# Shaping a nanobody against a bacterial DUF2283 protein

Let us begin with a leucine. It sat on a loop of our target, a bacterial DUF2283 domain-containing protein, with a lysine and an aspartate for neighbours. Beside that loop ran strands bearing a mixture of acidic and hydrophobic side chains. Our binder was a 119-residue nanobody, numbered sequentially along its chain rather than by an antibody scheme. The structures and binding outcomes here all came from computer prediction, not measurement.

The target sequence: MKVHFDEKLDALYFHLDDSKIVESEEIQPGIIFDFNDQNQVVGIEIIQVRTRIPHANFKKIELEVS

The starting nanobody: QVQLVESGGGLVQPGGSLRLSCAASGFTLRHYTMYWVRQAPGKGPEWLSHMYRSSSAVKYTDSVKGRFTISRDNAKNTLYLQMNSLKPDDTAVYYCVAVHLAYRDLDYWGQGTQVTVSS

This is the structural model for those sequences.
């Protein structure tokens, strides 16, 4: 799983799987899902990130596994 | 074959208006985040405005906010830039660019259209 923040677009992209994107849908305002041919989510784009998380620090991302 | 073709540029007097078009072929334009970018002689590229893919959300740089309007016609697979209150400083080649964050190295660029604002 890879996470990319694009500063110019103010958008996060979550790469969940490498399979081909065949369809995309904005499921909520500013949240776009990418789907493969098995209708599985393979990517997520979140736009206008600074508005949603005004004090976020994208230089560090912490993942906790329990 | 993927292609972006800009049109609508030309010579206009200060204070005038132009509408640029960017026709896409070989892909569905609304599935890409679309930019307008301009490059004036001797200057680096200026990323003016974009419309997010699969969304109606837009953003403008301060230099054009309030004067330029980006829009998209999904039925015509075409992006537009309405430019009002044009100034000599708006003189540049204007490009449309298609971006998808899943494919960061595969931006598509048009050939550009010249806009000249002078008396």
């Amino acid at each position: 799983m890879k996470v990319h923040f694009d500063e110019k677009l103010d958008a996060l992209y979550f790469h969940l799987d490498d399979s081909k994107i065949v369809e995309s849908e904005e499921i909520q305002p500013g949240i776009i899902f990418d789907f493969n041919d098995q209708n599985q989510v393979v990517g997520i784009e979140i736009i206008q990130v600074r508005t949603r998380i005004p004090h976020a620090n994208f230089k560090k991302i912490e993942l906790e596994v329990s | 074959q993927v292609q972006l073709v800009e049109s609508g540029g030309g010579l206009v007097q200060p204070g005038g208006s132009l509408r640029l078009s960017c026709a896409a072929s070989g892909f569905t334009l609304r599935h890409y985040t679309m930019y307008w970018v301009r490059q004036a002689p001797g200057k680096g590229p200026e990323w003016l405005s974009h419309m997010y893919r699969s969304s109606s959300a837009v953003k403008y740089t301060d230099s054009v906010k309030g004067r330029f309007t980006i829009s998209r016609d999904n039925a015509k697979n075409t992006l537009y830039l309405q430019m009002n209150s044009l100034k000599p400083d708006d003189t540049a080649v204007y490009y449309c660019v298609a971006v998808h964050l899943a494919y960061r190295d595969l931006d598509y660029w048009g050939q550009g259209t010249q806009v000249t604002v002078s008396s």

Our leucine was the target's L9, and the nanobody surrounded it with T33, Y35, H50, Y52 and L101. Each variant was built on the running best, initially this starting design, and compared with it.

## 1. Y52->R

In the binder's CDR2, Y52 hydrogen-bonded to the backbone of target L9 and rested against L9 and I47. With Y52->R, predicted binding was reduced. The variant could not be placed reliably on the target. Arginine can donate hydrogen bonds, but its flexible, charged side chain was probably a poor stand-in for a ring between hydrophobic residues.

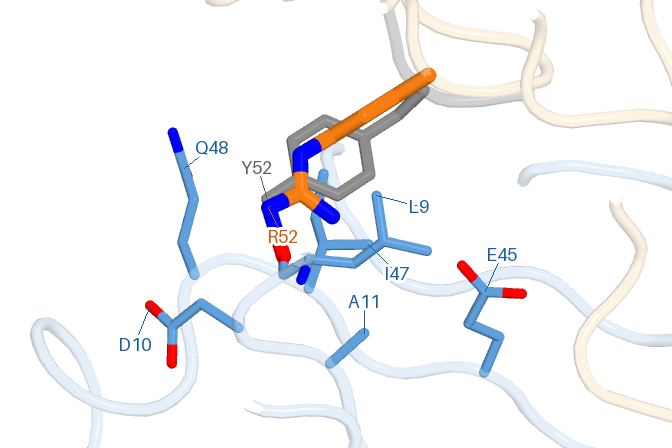
Y52->R near target L9, I47 and Q48, with the old side chain in gray, the new one in orange and target residues in blue. These views use one predicted model apiece and draw its polar contacts as dashes; the description keeps to bonds found in a majority of the models.

## 2. Y103->L

Over in CDR3, binder Y103 leaned on target I21. The substitution Y103->L was predicted to be harmful. The leucine kept no consistent contact with the target, which suggests that being hydrophobic was not enough without tyrosine's reach or flat face.

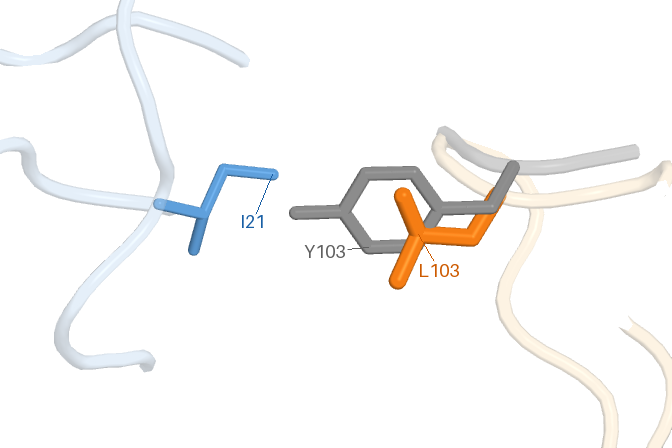
Y103->L beside target I21.

## 3. T33->M + R53->F

Binder T33, in CDR1, touched target L9. Binder R53, in CDR2, formed salt bridges with target D34 and E45, hydrogen-bonded to S24 and lay along I32. Under T33->M + R53->F, predicted binding fell sharply, and no dependable binding arrangement emerged. Phenylalanine cannot pair with acids, and methionine may have crowded L9, but this variant could not separate those effects.

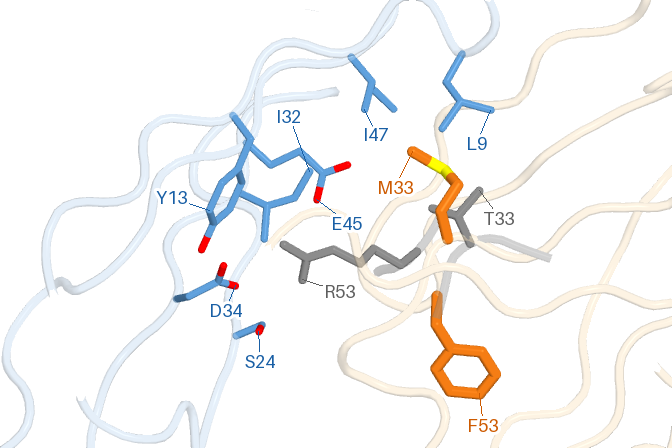
T33->M + R53->F with target L9, S24, I32, D34 and E45.

## 4. L101->F

The binder's L101, in CDR3, nestled among target D6, L9, Y13 and E45. L101->F reduced predicted binding. The position of the nanobody became uncertain, so we can only infer that a larger, rigid ring fitted poorly where a branched side chain had sat.

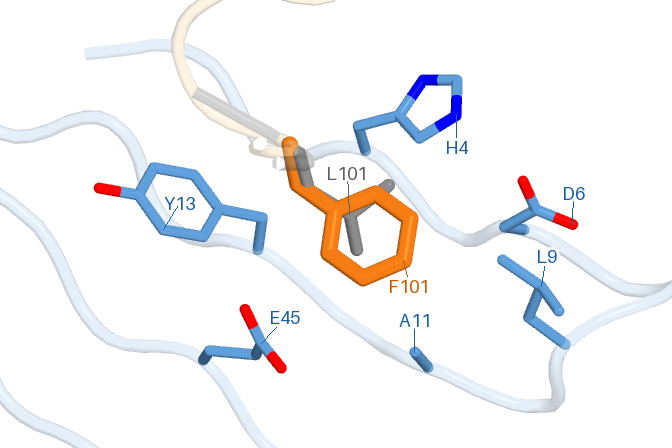
L101->F among target D6, L9, A11, Y13 and E45.

## 5. Y103->G

Y103->G removed the binder side chain that met target I21. This was predicted to be harmful, and the modelled complex was unreliable. Glycine offers no side chain for contact and may also have loosened CDR3. Like leucine, it pointed to the value of the tyrosine ring here.

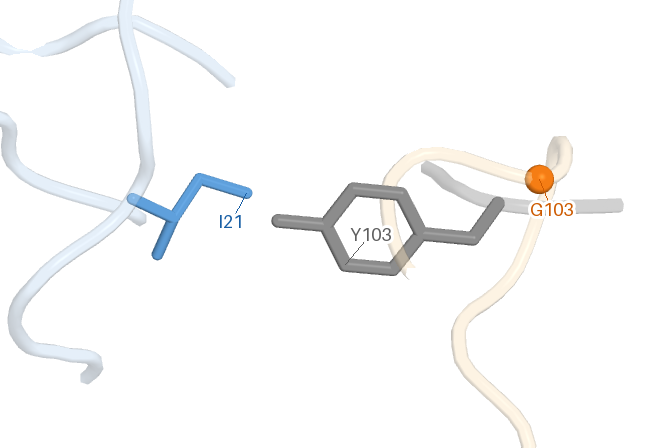
Y103->G next to target I21.

## 6. S55->T

Binder S55, in CDR2, hydrogen-bonded to target E26. With S55->T, which added a methyl group, predicted binding improved. The hydrogen bond was no longer seen, but threonine lay against both E26 and I32, and the extra nonpolar contact plausibly outweighed the loss of a bond that water could also supply. T55 became part of the running best.

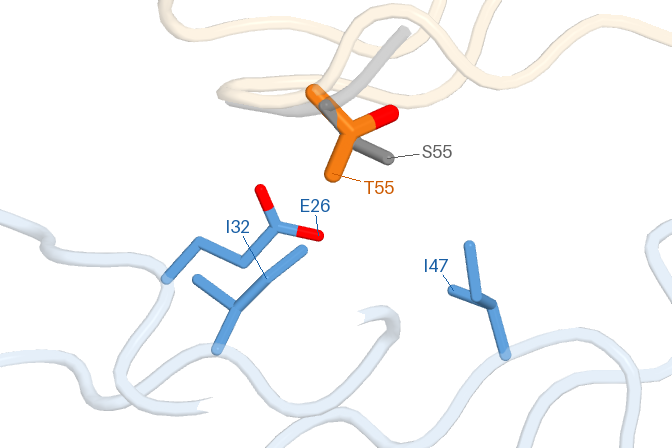
S55->T near target E26, I32 and I47.

## 7. L101->N + R104->H

In the running best, binder L101 touched target D6, L9, A11, Y13 and E45, while binder R104 lay against target H4 and hydrogen-bonded to it. The pair L101->N + R104->H was predicted to be very harmful.

The nanobody shifted. N101 retained only Y13, and H104 hydrogen-bonded to target D6 instead. Binder A102 left Y13 for A11 and a backbone hydrogen bond to H4, while binder H100 took over I21 from Y103. These new contacts apparently did not make up for the original fit, although neither substitution could be blamed alone.

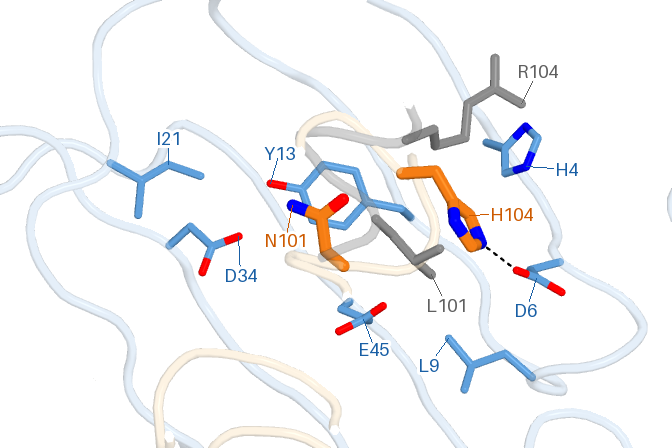
L101->N + R104->H with target H4, D6, L9, Y13 and E45.

## 8. Y52->S

Y52->S kept a hydroxyl but dropped the ring through which the binder met target L9 and I47 and reached the L9 backbone. Predicted binding was greatly reduced. Serine only grazed I47, and binder T55 lost E26 and I32. Elsewhere, binder R30 formed a salt bridge with target E23, binder H31 touched E23, and binder S54 hydrogen-bonded to E26. The ring probably mattered both for filling space and for holding its hydroxyl in position.

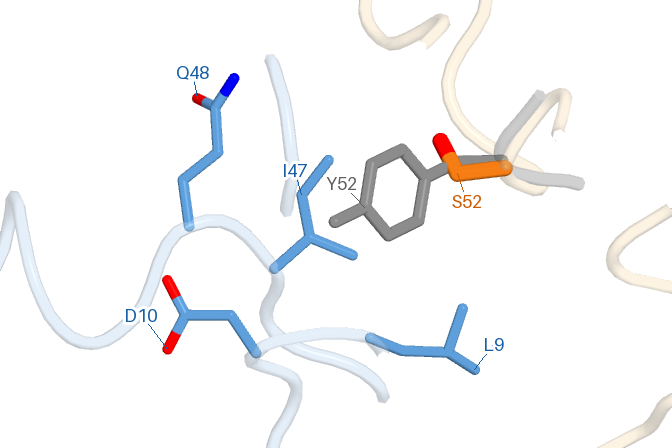
Y52->S near target L9, D10, I47 and Q48.

## 9. Y35->W

Binder Y35, in CDR1, sat against target K8 and L9. Y35->W was predicted to be helpful. Tryptophan had the same partners, so no new contact explained the gain, though its broader ring may have covered the leucine and the lysine's carbon chain more fully. We carry W35 forward alongside T55.

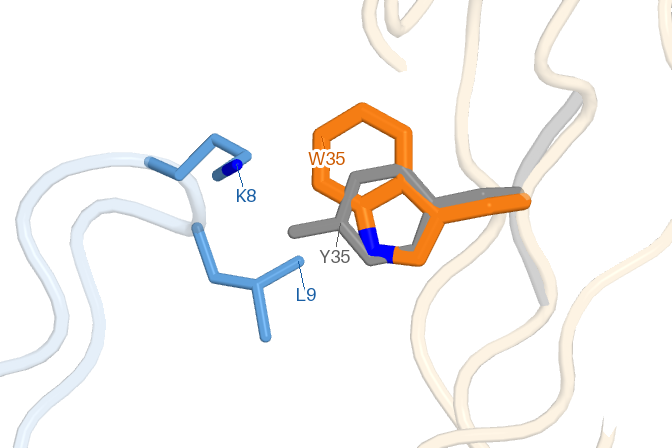
Y35->W beside target K8 and L9.

## 10. V58->T

Binder V58, in CDR2, had no regular partner on the target. After V58->T, predicted binding was essentially unchanged. Threonine found no partner either, as might be expected for a similarly shaped residue away from the contact surface. The running best kept its valine.

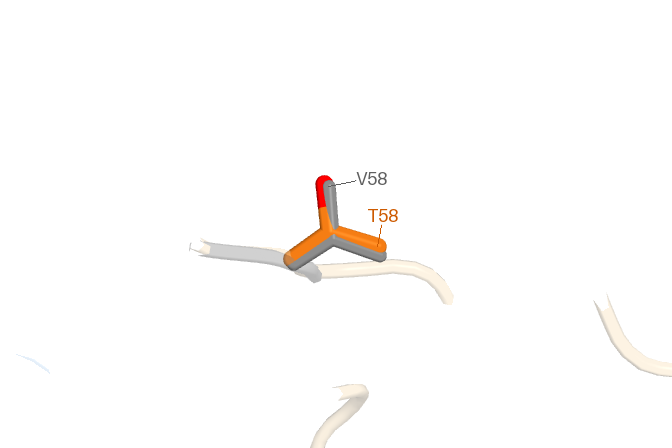
V58->T, with no target residue close enough to be drawn.

## 11. R53->A + T55->K

Binder R53 engaged target S24, I32, D34 and E45, and binder T55 touched E26 and I32. R53->A + T55->K brought a large reduction in predicted binding. There was no trustworthy placement to inspect. A lysine near E26 evidently did not compensate for removing the arginine, and it may have done harm of its own.

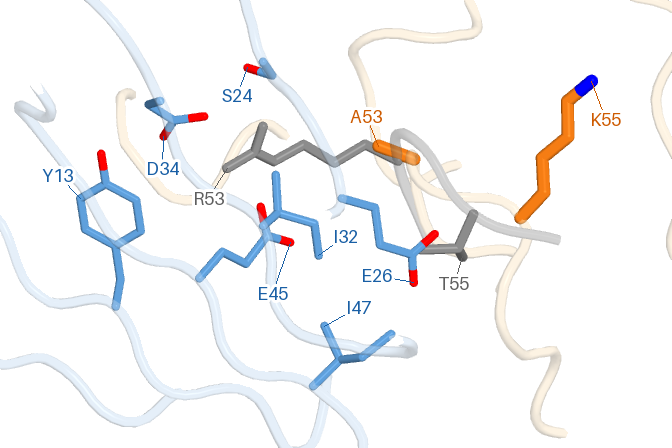
R53->A + T55->K with target S24, E26, I32, D34 and E45.

## 12. S54->A

In CDR2, binder S54 touched target I32. S54->A was predicted to be harmless, with no clear gain. Alanine preserved that contact, suggesting that the serine hydroxyl contributed little. The running best stayed as it was.

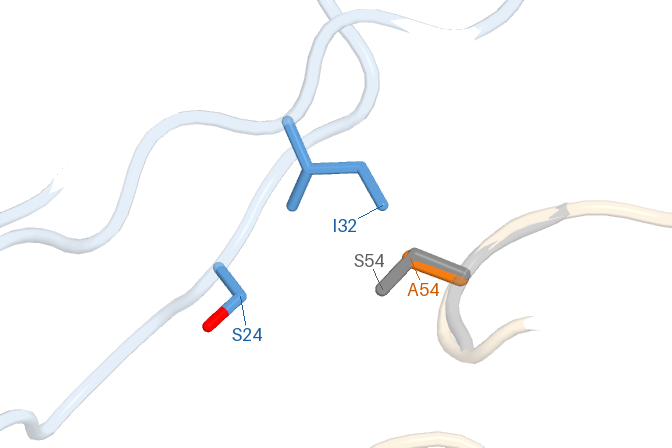
S54->A near target S24 and I32.

## 13. R53->Y

R53->Y altered only the binder arginine that paired with target D34 and E45 and met S24 and I32. It was predicted to be severely harmful, and the nanobody had no well-defined position on the target. Changing this residue was therefore enough for a large predicted loss. Tyrosine, like phenylalanine and alanine, lacks the positive charge that the acids probably required.

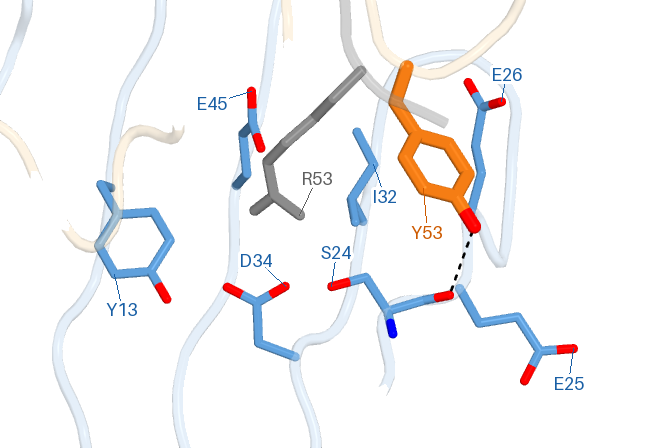
R53->Y among target S24, I32, D34 and E45.

## 14. R53->Y + T55->K

R53->Y + T55->K replaced both the binder's partner for target D34 and E45 and its threonine against E26 and I32. Predicted binding was far below that of the running best, and the arrangement of the complex was again doubtful. A positive charge farther along the loop did not rescue the tyrosine variant, probably because the charge had to be in the right place.

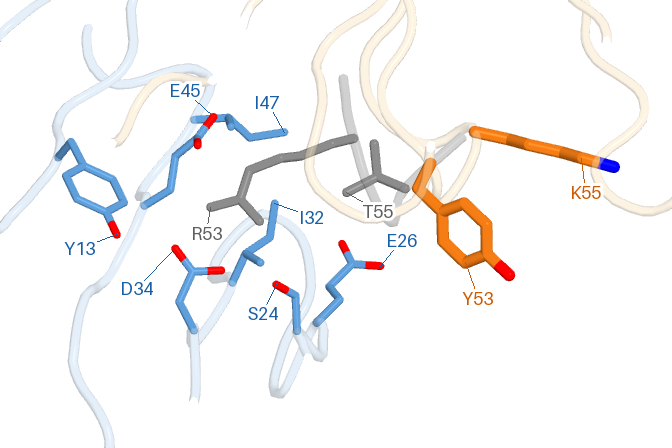
R53->Y + T55->K laid onto the earlier design's pose, with target S24, E26, I32, D34 and E45.

## 15. H31->R + S54->L

Binder H31, in CDR1, made no lasting target contact, while binder S54 touched I32. With H31->R + S54->L, predicted binding improved. R31 formed a salt bridge with target E23, and L54 settled against S24 and E25 in place of I32. Binder T55 also let go of I32. The added charge pair and the leucine's contact along the strand were both plausible contributors, but neither was tried alone. Both entered the running best.

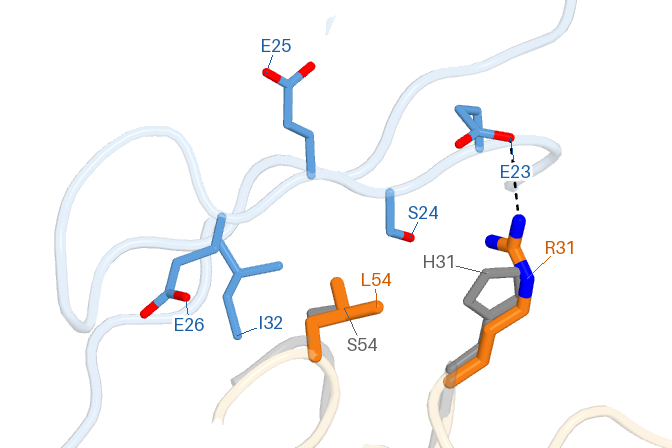
H31->R + S54->L with target E23, S24, E25 and I32.

## 16. Y52->K

Binder Y52 now touched target L9, I47 and Q48 and still hydrogen-bonded to the L9 backbone. Y52->K was predicted to be strongly harmful. No credible binding arrangement resulted. Lysine, arginine and serine all lack a flat aromatic ring, the likeliest common reason for their losses here.

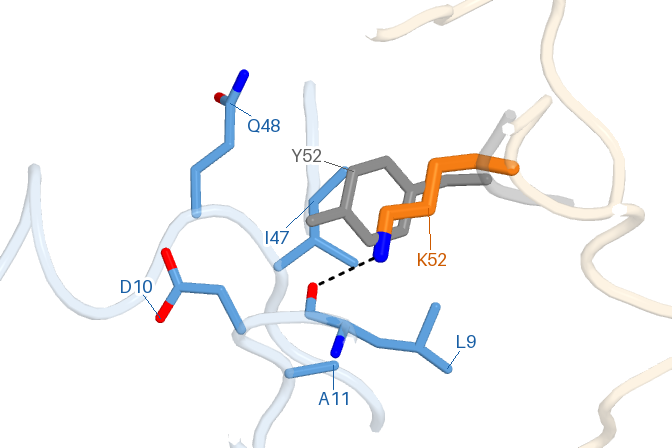
Y52->K near target L9, I47 and Q48.

## What this target wants

The overall best came from variant 15 and carried H31->R + Y35->W + S54->L + S55->T. Its predicted binding was greatly improved over the start, and its interface was modelled with confidence.

The final nanobody: QVQLVESGGGLVQPGGSLRLSCAASGFTLRRYTMWWVRQAPGKGPEWLSHMYRLTSAVKYTDSVKGRFTISRDNAKNTLYLQMNSLKPDDTAVYYCVAVHLAYRDLDYWGQGTQVTVSS

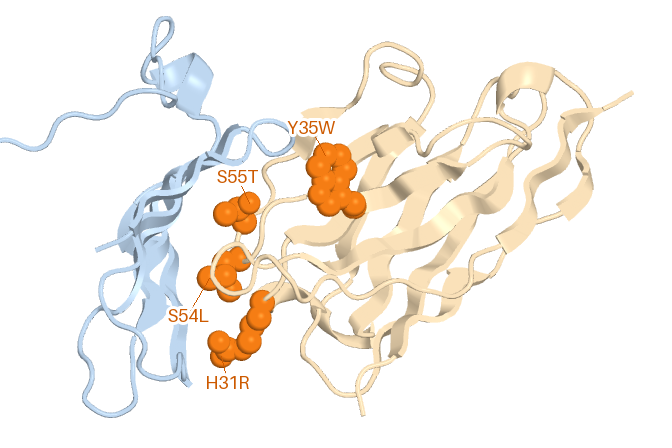
The whole final complex, with the target in pale blue, the binder in pale orange and side chains that differ from the start as orange spheres.

The predictions favored a close enclosure of the target's K8 and L9 loop. That meant tryptophan at binder position 35 and tyrosine at 52, with its ring against L9 and I47 and a hydrogen bond to the loop backbone. Binder T33, H50 and framework W47 completed the enclosure, though none was varied alone.

On the acidic strands, the predictions favored arginine at binder position 53, facing target D34 and E45, and threonine over serine at 55, beside E26. R31 and L54, as a pair, extended the interface along target E23 to E25. In CDR3, the preferred residues were leucine at 101, between target L9 and Y13, and tyrosine at 103, against I21. Binder R104 held target H4, but its separate worth remained unknown.

The substitutions to avoid, by these predictions, were charged or small residues at binder position 52, uncharged ones at 53, a bulky ring at 101 and smaller side chains at 103. Positive charge was favored where it met an acid directly, but not in place of the ring beside our leucine.